Client: The target is the co-chaperonin GroES from Thioalkalivibrio sulfidiphilus.

Target sequence: MNIRPLHDRVIIKRMEEERTTAGGIVIPDSATEKPVRGEVIAVGKGKILENGEVRALDVKVGDKVLFGKYSGTEIKVDGQEVLVMREEDIMGVLEG

Starting minibinder: SKIREILEVLKELIEAAKKYDKDYAQAMRYVRRKLREAYEGGKDEDIDYYLKKLKKFLKYAKKANVPEIRSLAIKLQKLVDEEEERRRNQ

The predicted pose of the binder on its target:
Amino acid sequence: MNIRPLHDRVIIKRMEEERTTAGGIVIPDSATEKPVRGEVIAVGKGKILENGEVRALDVKVGDKVLFGKYSGTEIKVDGQEVLVMREEDIMGVLEG
Amino acid sequence: SKIREILEVLKELIEAAKKYDKDYAQAMRYVRRKLREAYEGGKDEDIDYYLKKLKKFLKYAKKANVPEIRSLAIKLQKLVDEEEERRRNQ
């Protein structure tokens, strides 16, 4: 990937949604907002704290994550559409 | 503090949710683990950080069509709001 995120930023490839009857917290058909799934493809080196220390990120390349549908900024890198967001925008990591 | 109660109600919410949305429940399990580790380690900044992440889940769970999930989410939201107010007043 031809991009290196800085500090607490991560690069995420959004997974395309398919409508499934069993695949989510059941929300009325008129409610279109629900968390989306993605894969982390690049991570920054961490958040630089006031004392100069670097706090490592909780996510790593290969992690499957959930985030809000409108989180992050969509960009195109080498013909691929990816999202840039801060780690704080990631809701959680999918742990088996 | 309300953290131990938050962890217990969150555990109930995770169990109820996994019947309907495994990914959502797994992501909440991640947040619960991180919150517990932060609490046991006395890491106040991390506690605040993972309480904020928990609230992102509650935003959706309070709208669920499953009454048990909605009820647990509302109860948990109250506990989180109370804990955040307590921490601001320290």
């Amino acid at each position: 990937m031809n991009i290196r995120p800085l500090h607490d930023r991560v690069i995420i490839k959004r997974m395309e949604e398919e409508r499934t009857t069993a695949g989510g917290i059941v929300i009325p058909d008129s409610a279109t907002e629900k968390p989306v799934r993605g894969e982390v493809i690049a991570v920054g080196k961490g958040k630089i704290l006031e004392n100069g220390e670097v706090r490592a990120l909780d996510v790593k390349v290969g992690d499957k994550v959930l985030f809000g549908k409108y989180s992050g900024t969509e960009i195109k890198v080498d013909g691929q559409e990816v999202l840039v967001m801060r780690e704080e925008d990631i809701m959680g990591v999918l742990e088996g | 503090s309300k953290i131990r109660e938050i962890l217990e109600v969150l555990k109930e919410l995770i169990e109820a949710a996994k019947k309907y949305d495994k990914d959502y429940a797994q992501a909440m399990r991640y947040v619960r683990r991180k919150l517990r580790e932060a609490y046991e380690g006395g890491k106040d900044e991390d506690i605040d950080y993972y309480l904020k992440k928990l609230k992102k889940f509650l935003k959706y769970a309070k709208k669920a069509n499953v009454p048990e999930i909605r009820s647990l989410a509302i109860k948990l939201q109250k506990l989180v709001d109370e804990e955040e107010e307590r921490r601001r007043n320290q």

Consultant: Nothing here has been measured, so every structure and every effect on binding is a model's prediction.

Client: What does a first step of Y30L, Y60F and I69M do to the binder?

Consultant: Y30 hydrogen-bonds to target D58 and rests on G92, V93 and E95. Y60 covers target E33 to P35 and M91, and I69 touches target I25. The step is expected to hurt. The binder shifts, L30 only grazes the target and M69 loses touch, while F60 keeps the old contacts. Leucine may be too small for position 30.

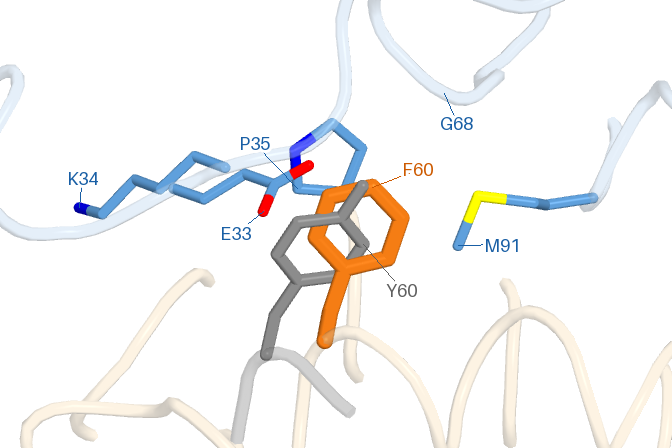
Y60F beside target E33, K34, P35 and M91, with the old side chain gray, the new one orange and target residues blue. In every panel, a dashed line is a polar contact in that particular model; only those that persist from model to model count as bonds in the text.

Client: What about Q26N, A27W and R33Y?

Consultant: Q26 touches target E95, R33 forms a salt bridge with it, and A27 sits against target L66 and G92. These mutations are predicted to impair binding severely, leaving no reliable placement for the binder. Tryptophan may not fit where alanine sat, and tyrosine cannot replace arginine's charge.

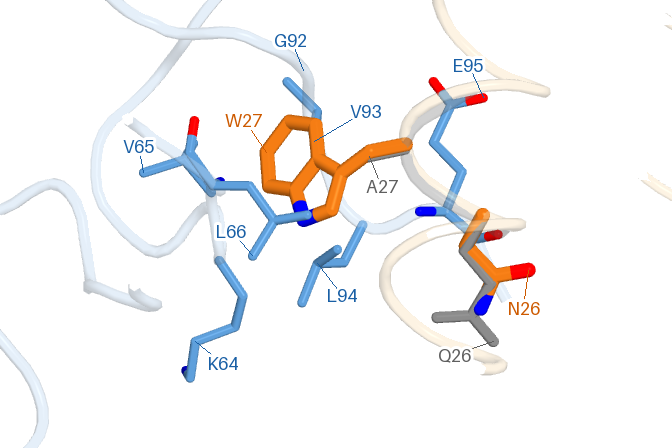
A27W and Q26N laid onto the earlier pose, near target L66, G92 and E95.

Client: And D23F, Y60V and N65L?

Consultant: D23 pairs with target R37 and touches L94, Y60 covers the target's P35 patch, and N65 meets target I27 and P28. Little change is expected. F23 lies against R37 and L94, V60 keeps part of its patch, and L65 makes a backbone hydrogen bond with target V26. Nonpolar contact may offset the lost salt bridge.

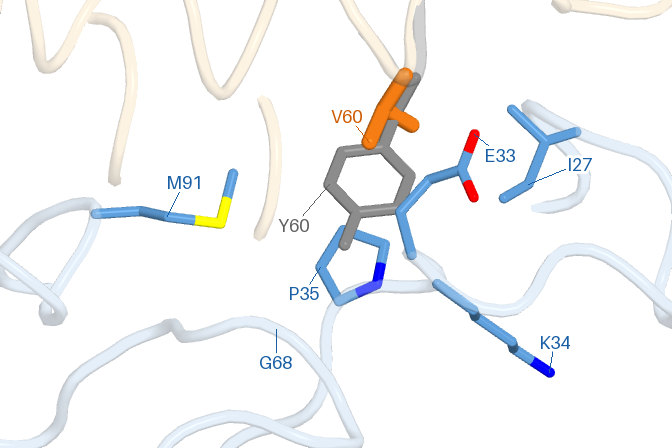
Y60V with target I27, E33, P35 and M91.

Client: Suppose we take R33H, F57V and I69Y.

Consultant: R33 pairs with target E95, F57 rests on target M91, and I69 on target I25. The prediction is impaired binding. V57 still reaches M91, but H33 and Y69 find no lasting partner, and the binder shifts. Histidine, shorter and mostly neutral, is probably a poor substitute for arginine here.

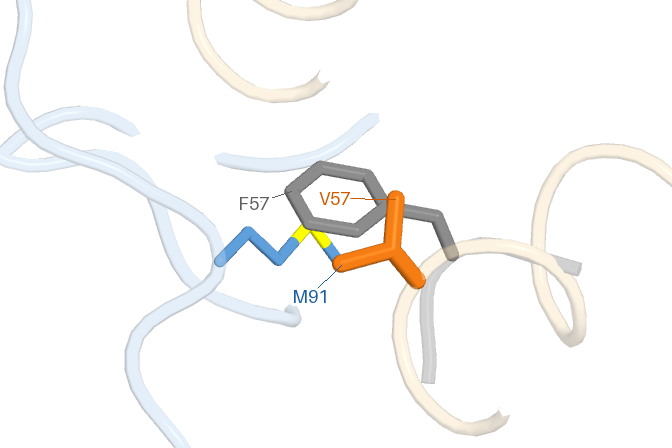
F57V at target M91, with the old binder laid onto the new pose.

Client: How do D23Y and N65Y fare?

Consultant: They replace the salt bridge to target R37 and the residue beside target I27 and P28. Predicted binding stays about level. Y23 rests on R37 and L94, while Y65 spreads along target I25 to P28, so extra contact there does not necessarily pay.

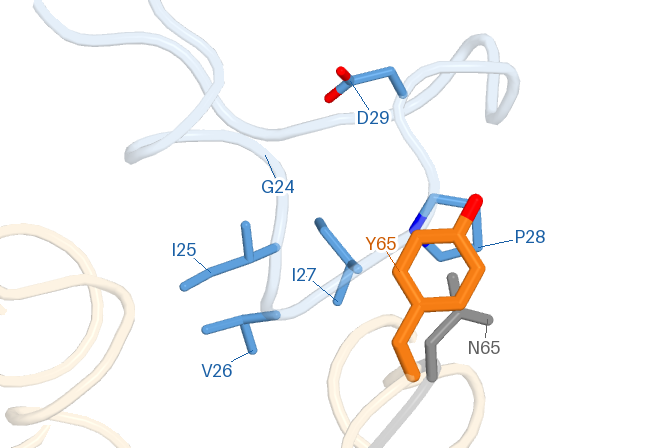
N65Y along target I25, V26, I27 and P28.

Client: And Y24F with N65I?

Consultant: Y24 touches target I25 and P35, and N65 touches target I27 and P28. The pair is expected neither to help nor to hurt. F24 trades P35 for target V26, I65 only brushes I27, and binder K59 loses its salt bridge to target E33. These contacts seem dispensable.

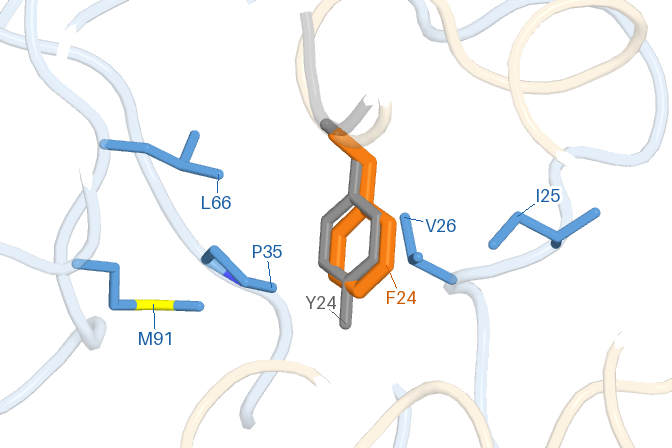
Y24F near target I25, V26 and P35.

Client: What happens with Y30W and A64S?

Consultant: Y30 hydrogen-bonds to target D58 and lies over G92, V93 and E95, while A64 hardly reaches target I25 and V26. This step is predicted to improve binding greatly and becomes the baseline. W30 gives up the hydrogen bond but lies against all those partners, and S64 hydrogen-bonds to the backbone of I25 and V26. The broader ring and the added hydroxyl could both contribute.

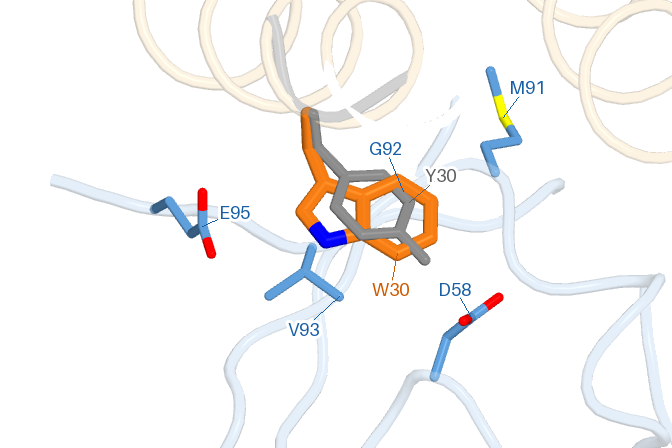
Y30W against target D58, G92, V93 and E95.

Client: From there, W30K and F57W?

Consultant: W30 covers the target surface from D58 to E95, and F57 rests on target M91. The pair is expected to hurt badly, with no dependable complex emerging. Although acidic residues are nearby, lysine lacks the flat face that this surface seems to favor, and W57 may add crowding.

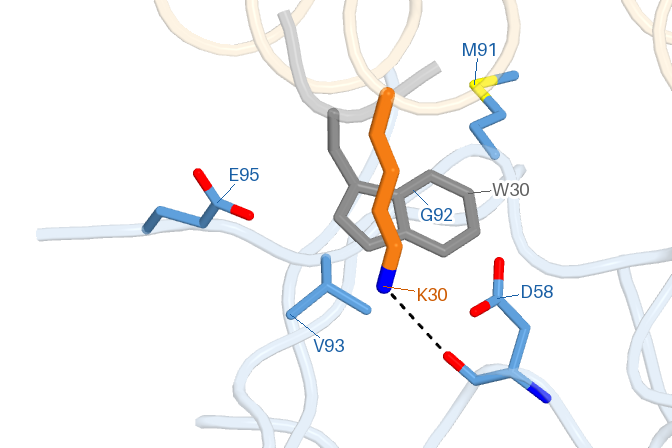
W30K by target D58, G92, V93 and E95.

Client: What of Q26K, W30Y and S64A?

Consultant: Q26 now touches target L94, W30 covers its patch around target G92, and S64 bonds to the target's backbone. A large impairment is predicted. K26 keeps L94, but Y30 misses target D58 and A64 loses the hydrogen bonds. This undoes both earlier mutations, which likely explains the drop without telling us which matters more.

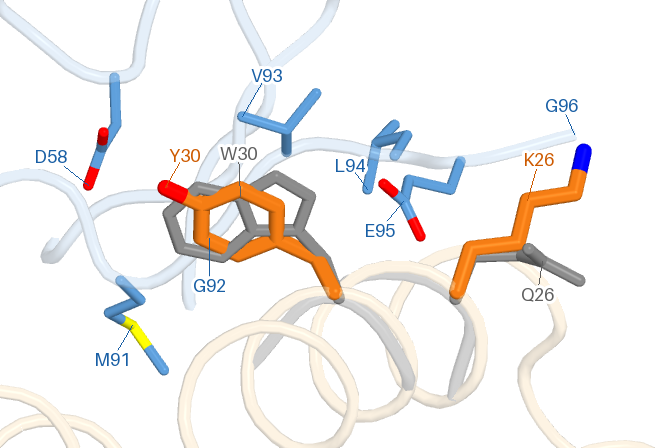
W30Y and Q26K near target D58, G92, L94 and E95.

Client: And W30R with N65F?

Consultant: W30 lies across target D58, G92, V93 and E95, and in this baseline N65 makes a backbone hydrogen bond with target I25. Binding is predicted to be much impaired, and the binder's position becomes uncertain. Other large residues were tolerated at 65, so I suspect the loss of tryptophan.

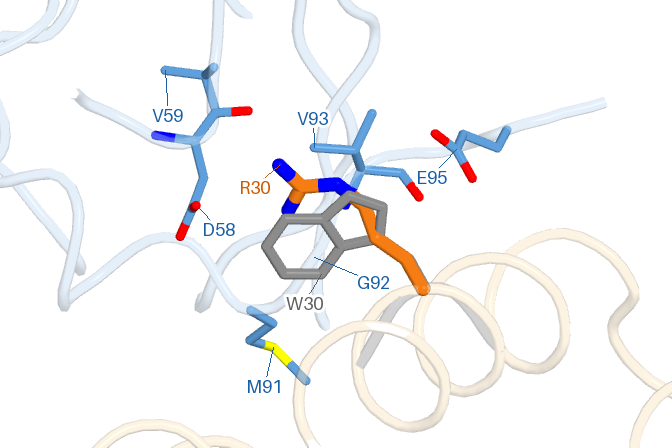
W30R laid onto the earlier pose, near target D58, G92, V93 and E95.

Client: How about Q26K and Y60F?

Consultant: Q26 touches target L94, and Y60 meets target I27, P35 and M91. No real change is expected. K26 stays on L94, while F60 leaves M91 and adds target A31, E33 and K34. Y60's hydroxyl looks unnecessary, and Q26K now seems an unlikely cause of the earlier drop.

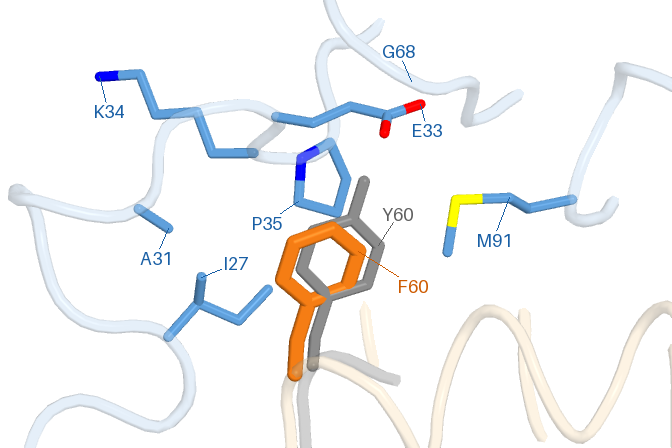
Y60F among target I27, A31, E33, K34 and P35.

Client: What do Y24M, Y50F and K56M do?

Consultant: Y24 touches target V26 and I27, Y50 hydrogen-bonds to target R55 and D58, and K56 lies against target M91. Together they are expected to help, and this becomes the baseline. M24 moves to target P35 and L66, F50 stays against D58 without hydrogen bonds, and M56 touches target D89 and M91. Flexible, nonpolar methionine plausibly suits the surface around L66 and M91, though no mutation can be credited alone.

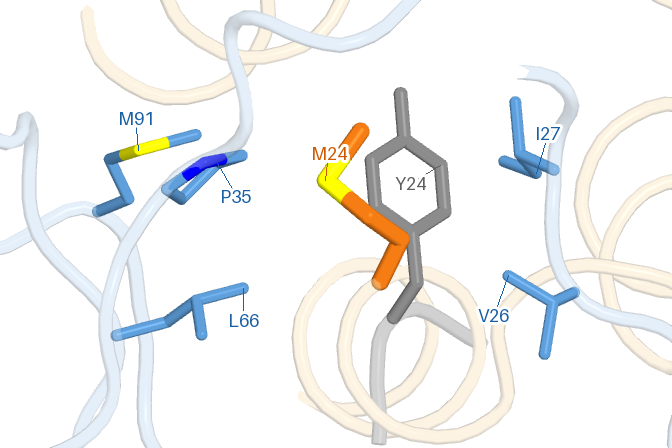
Y24M near target V26, I27, P35 and L66.

Client: Next, K19L, A27L and F50K?

Consultant: K19 has no stable partner, A27 sits against target L66 and G92, and F50 against target D58. These are predicted to impair binding. L19 stays free, L27 adds target M91 and K50 forms a salt bridge with D58, but binder M24 loses target P35 and L66. The bulkier L27 may displace it, and the new charge pair apparently does not compensate.

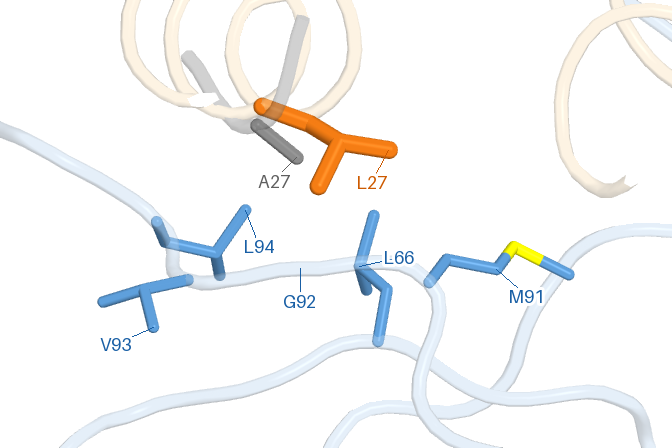
A27L against target L66, M91 and G92.

Client: And R29Y, D46V and K63N?

Consultant: R29 hydrogen-bonds to the backbone of target E95, D46 pairs with target R55, and K63 has no regular partner. I expect this to hurt. Y29 and V46 merely skim those target residues, N63 stays free, and binder F50 leaves target D58. Losing the polar links probably loosens the fit.

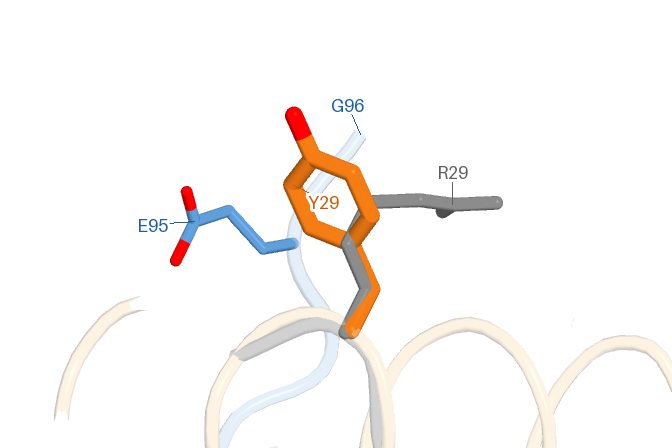
R29Y near target E95 and G96.

Client: What about D23Y, V31P and F57W?

Consultant: D23 pairs with target R37 and touches L66 and L94, V31 grazes target M91, and F57 rests on it. The step is predicted to impair binding sharply. Y23 keeps only L94 and P31 still grazes M91, although W57 gains L66 and a hydrogen bond to M91's backbone. Proline lacks the backbone NH that a helix needs, so it may distort the binder's second helix. D23Y was tolerated earlier, but W57 remains a suspect.

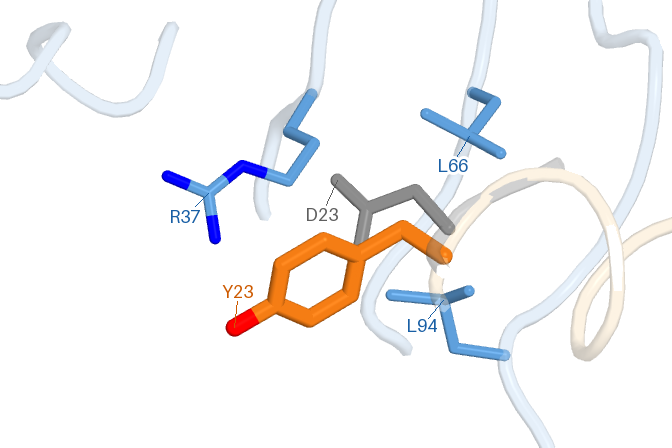
D23Y near target R37, L66 and L94.

Client: Suppose W30R comes with K53R.

Consultant: W30 covers its patch around target G92, and K53 hydrogen-bonds to the backbone of target E87 and I90. This is expected to hurt a great deal, and no trustworthy arrangement is found. W30R appeared in a similar drop before, so it says little about arginine at 53.

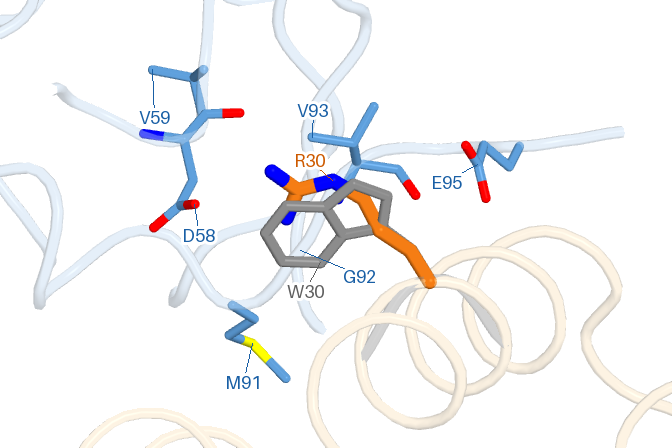
W30R laid onto the earlier pose, beside target D58, G92, V93 and E95.

Client: And Y20V, D46Q and K53I?

Consultant: Y20 has no lasting contact, D46 pairs with target R55, and K53 bonds to the target's backbone at E87 and I90. Severely impaired binding is predicted, with the pose left unresolved. Glutamine lacks aspartate's charge and isoleucine's side chain cannot donate hydrogen bonds, so both anchors probably go at once.

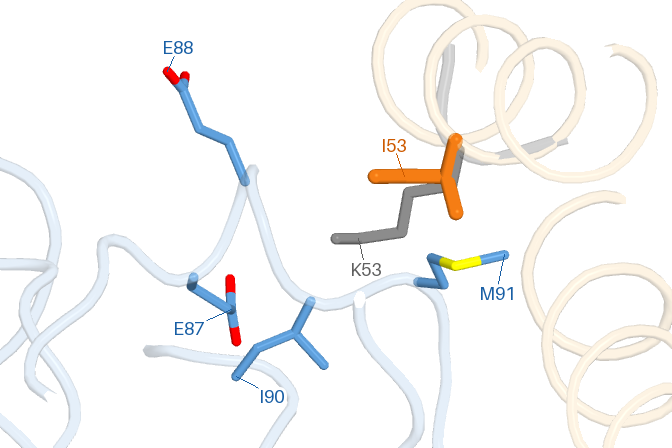
K53I laid onto the earlier pose, near target E87, E88, I90 and M91.

Client: How do K19Y, M24W and E45Y turn out?

Consultant: K19 is free of the target, M24 touches target P35 and L66, and E45 just reaches target L49. Expected binding is essentially unchanged, so the baseline stands. Y19 stays free, W24 turns to target V26 and I27, and Y45 lies against target K47, L49 and R55. The gains and losses may cancel.

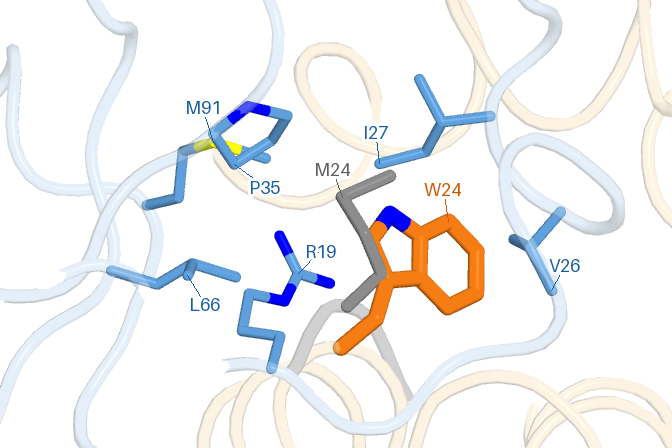
M24W near target V26, I27, P35 and L66.

Client: What about A27G and K34E?

Consultant: A27 fits against target L66 and G92, and K34 forms a salt bridge with target D58. The pair is predicted to impair binding heavily. G27 loses those contacts and E34 has no stable partner. Glycine likely leaves a gap and weakens the helix, while glutamate may be repelled by D58.

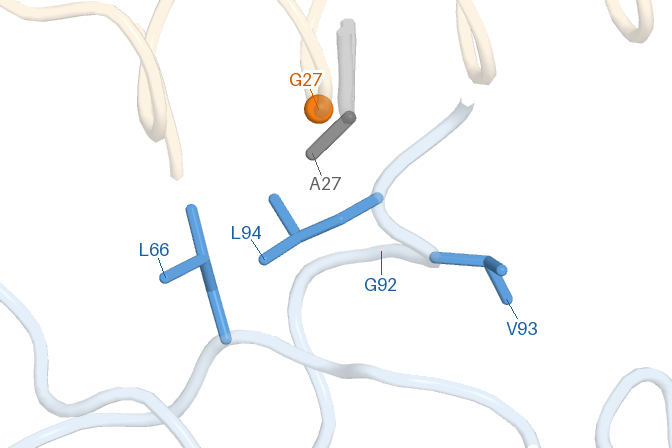
A27G near target L66, G92, V93 and L94.

Client: Which design comes out best overall?

Consultant: The one carrying Y30W and A64S, followed by Y24M, Y50F and K56M. It is predicted to bind far better than the start, with a confidently modelled interface.

Final sequence: SKIREILEVLKELIEAAKKYDKDMAQAMRWVRRKLREAYEGGKDEDIDYFLKKLKMFLKYAKKSNVPEIRSLAIKLQKLVDEEEERRRNQ

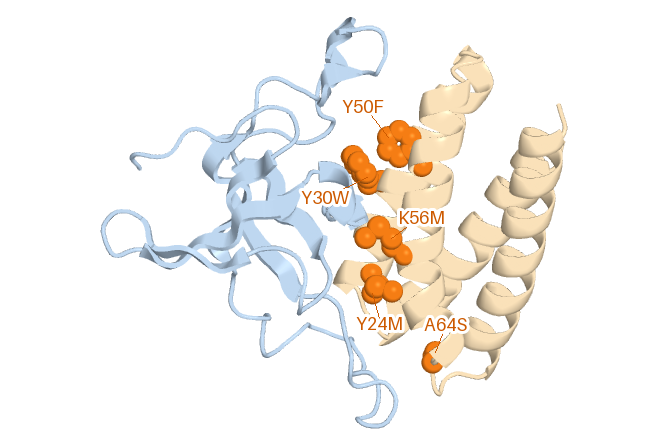
The final complex, with the target pale blue, the binder pale orange and the side chains that differ from the start as orange spheres.

Client: So what does this target want from a binder?

Consultant: The predictions favor two helices, the binder's second and third, set against target L66 and the stretch from E87 to E95. They favor tryptophan at binder position 30, over target D58, G92, V93 and E95, with a small alanine at 27 and phenylalanine at 57 on target M91. M24, F50 and M56 supply further nonpolar contact. S64 arrived with W30, but its hydrogen bonds are not seen in the final complex, so its role is uncertain.

Around that center, they favor keeping the binder's polar links: R29 and R33 to target E95, K34 to target D58, D46 to target R55, and K53 to the target's backbone at E87 and I90. Binder positions 23, 24, 60 and 65 look more forgiving.

They disfavor smaller or positively charged residues at 30, bulk or glycine at 27, a reversed charge at 34 and proline within the second helix. Since the mutations always came in groups, each of these preferences is an inference, best supported where it recurs, as at position 30.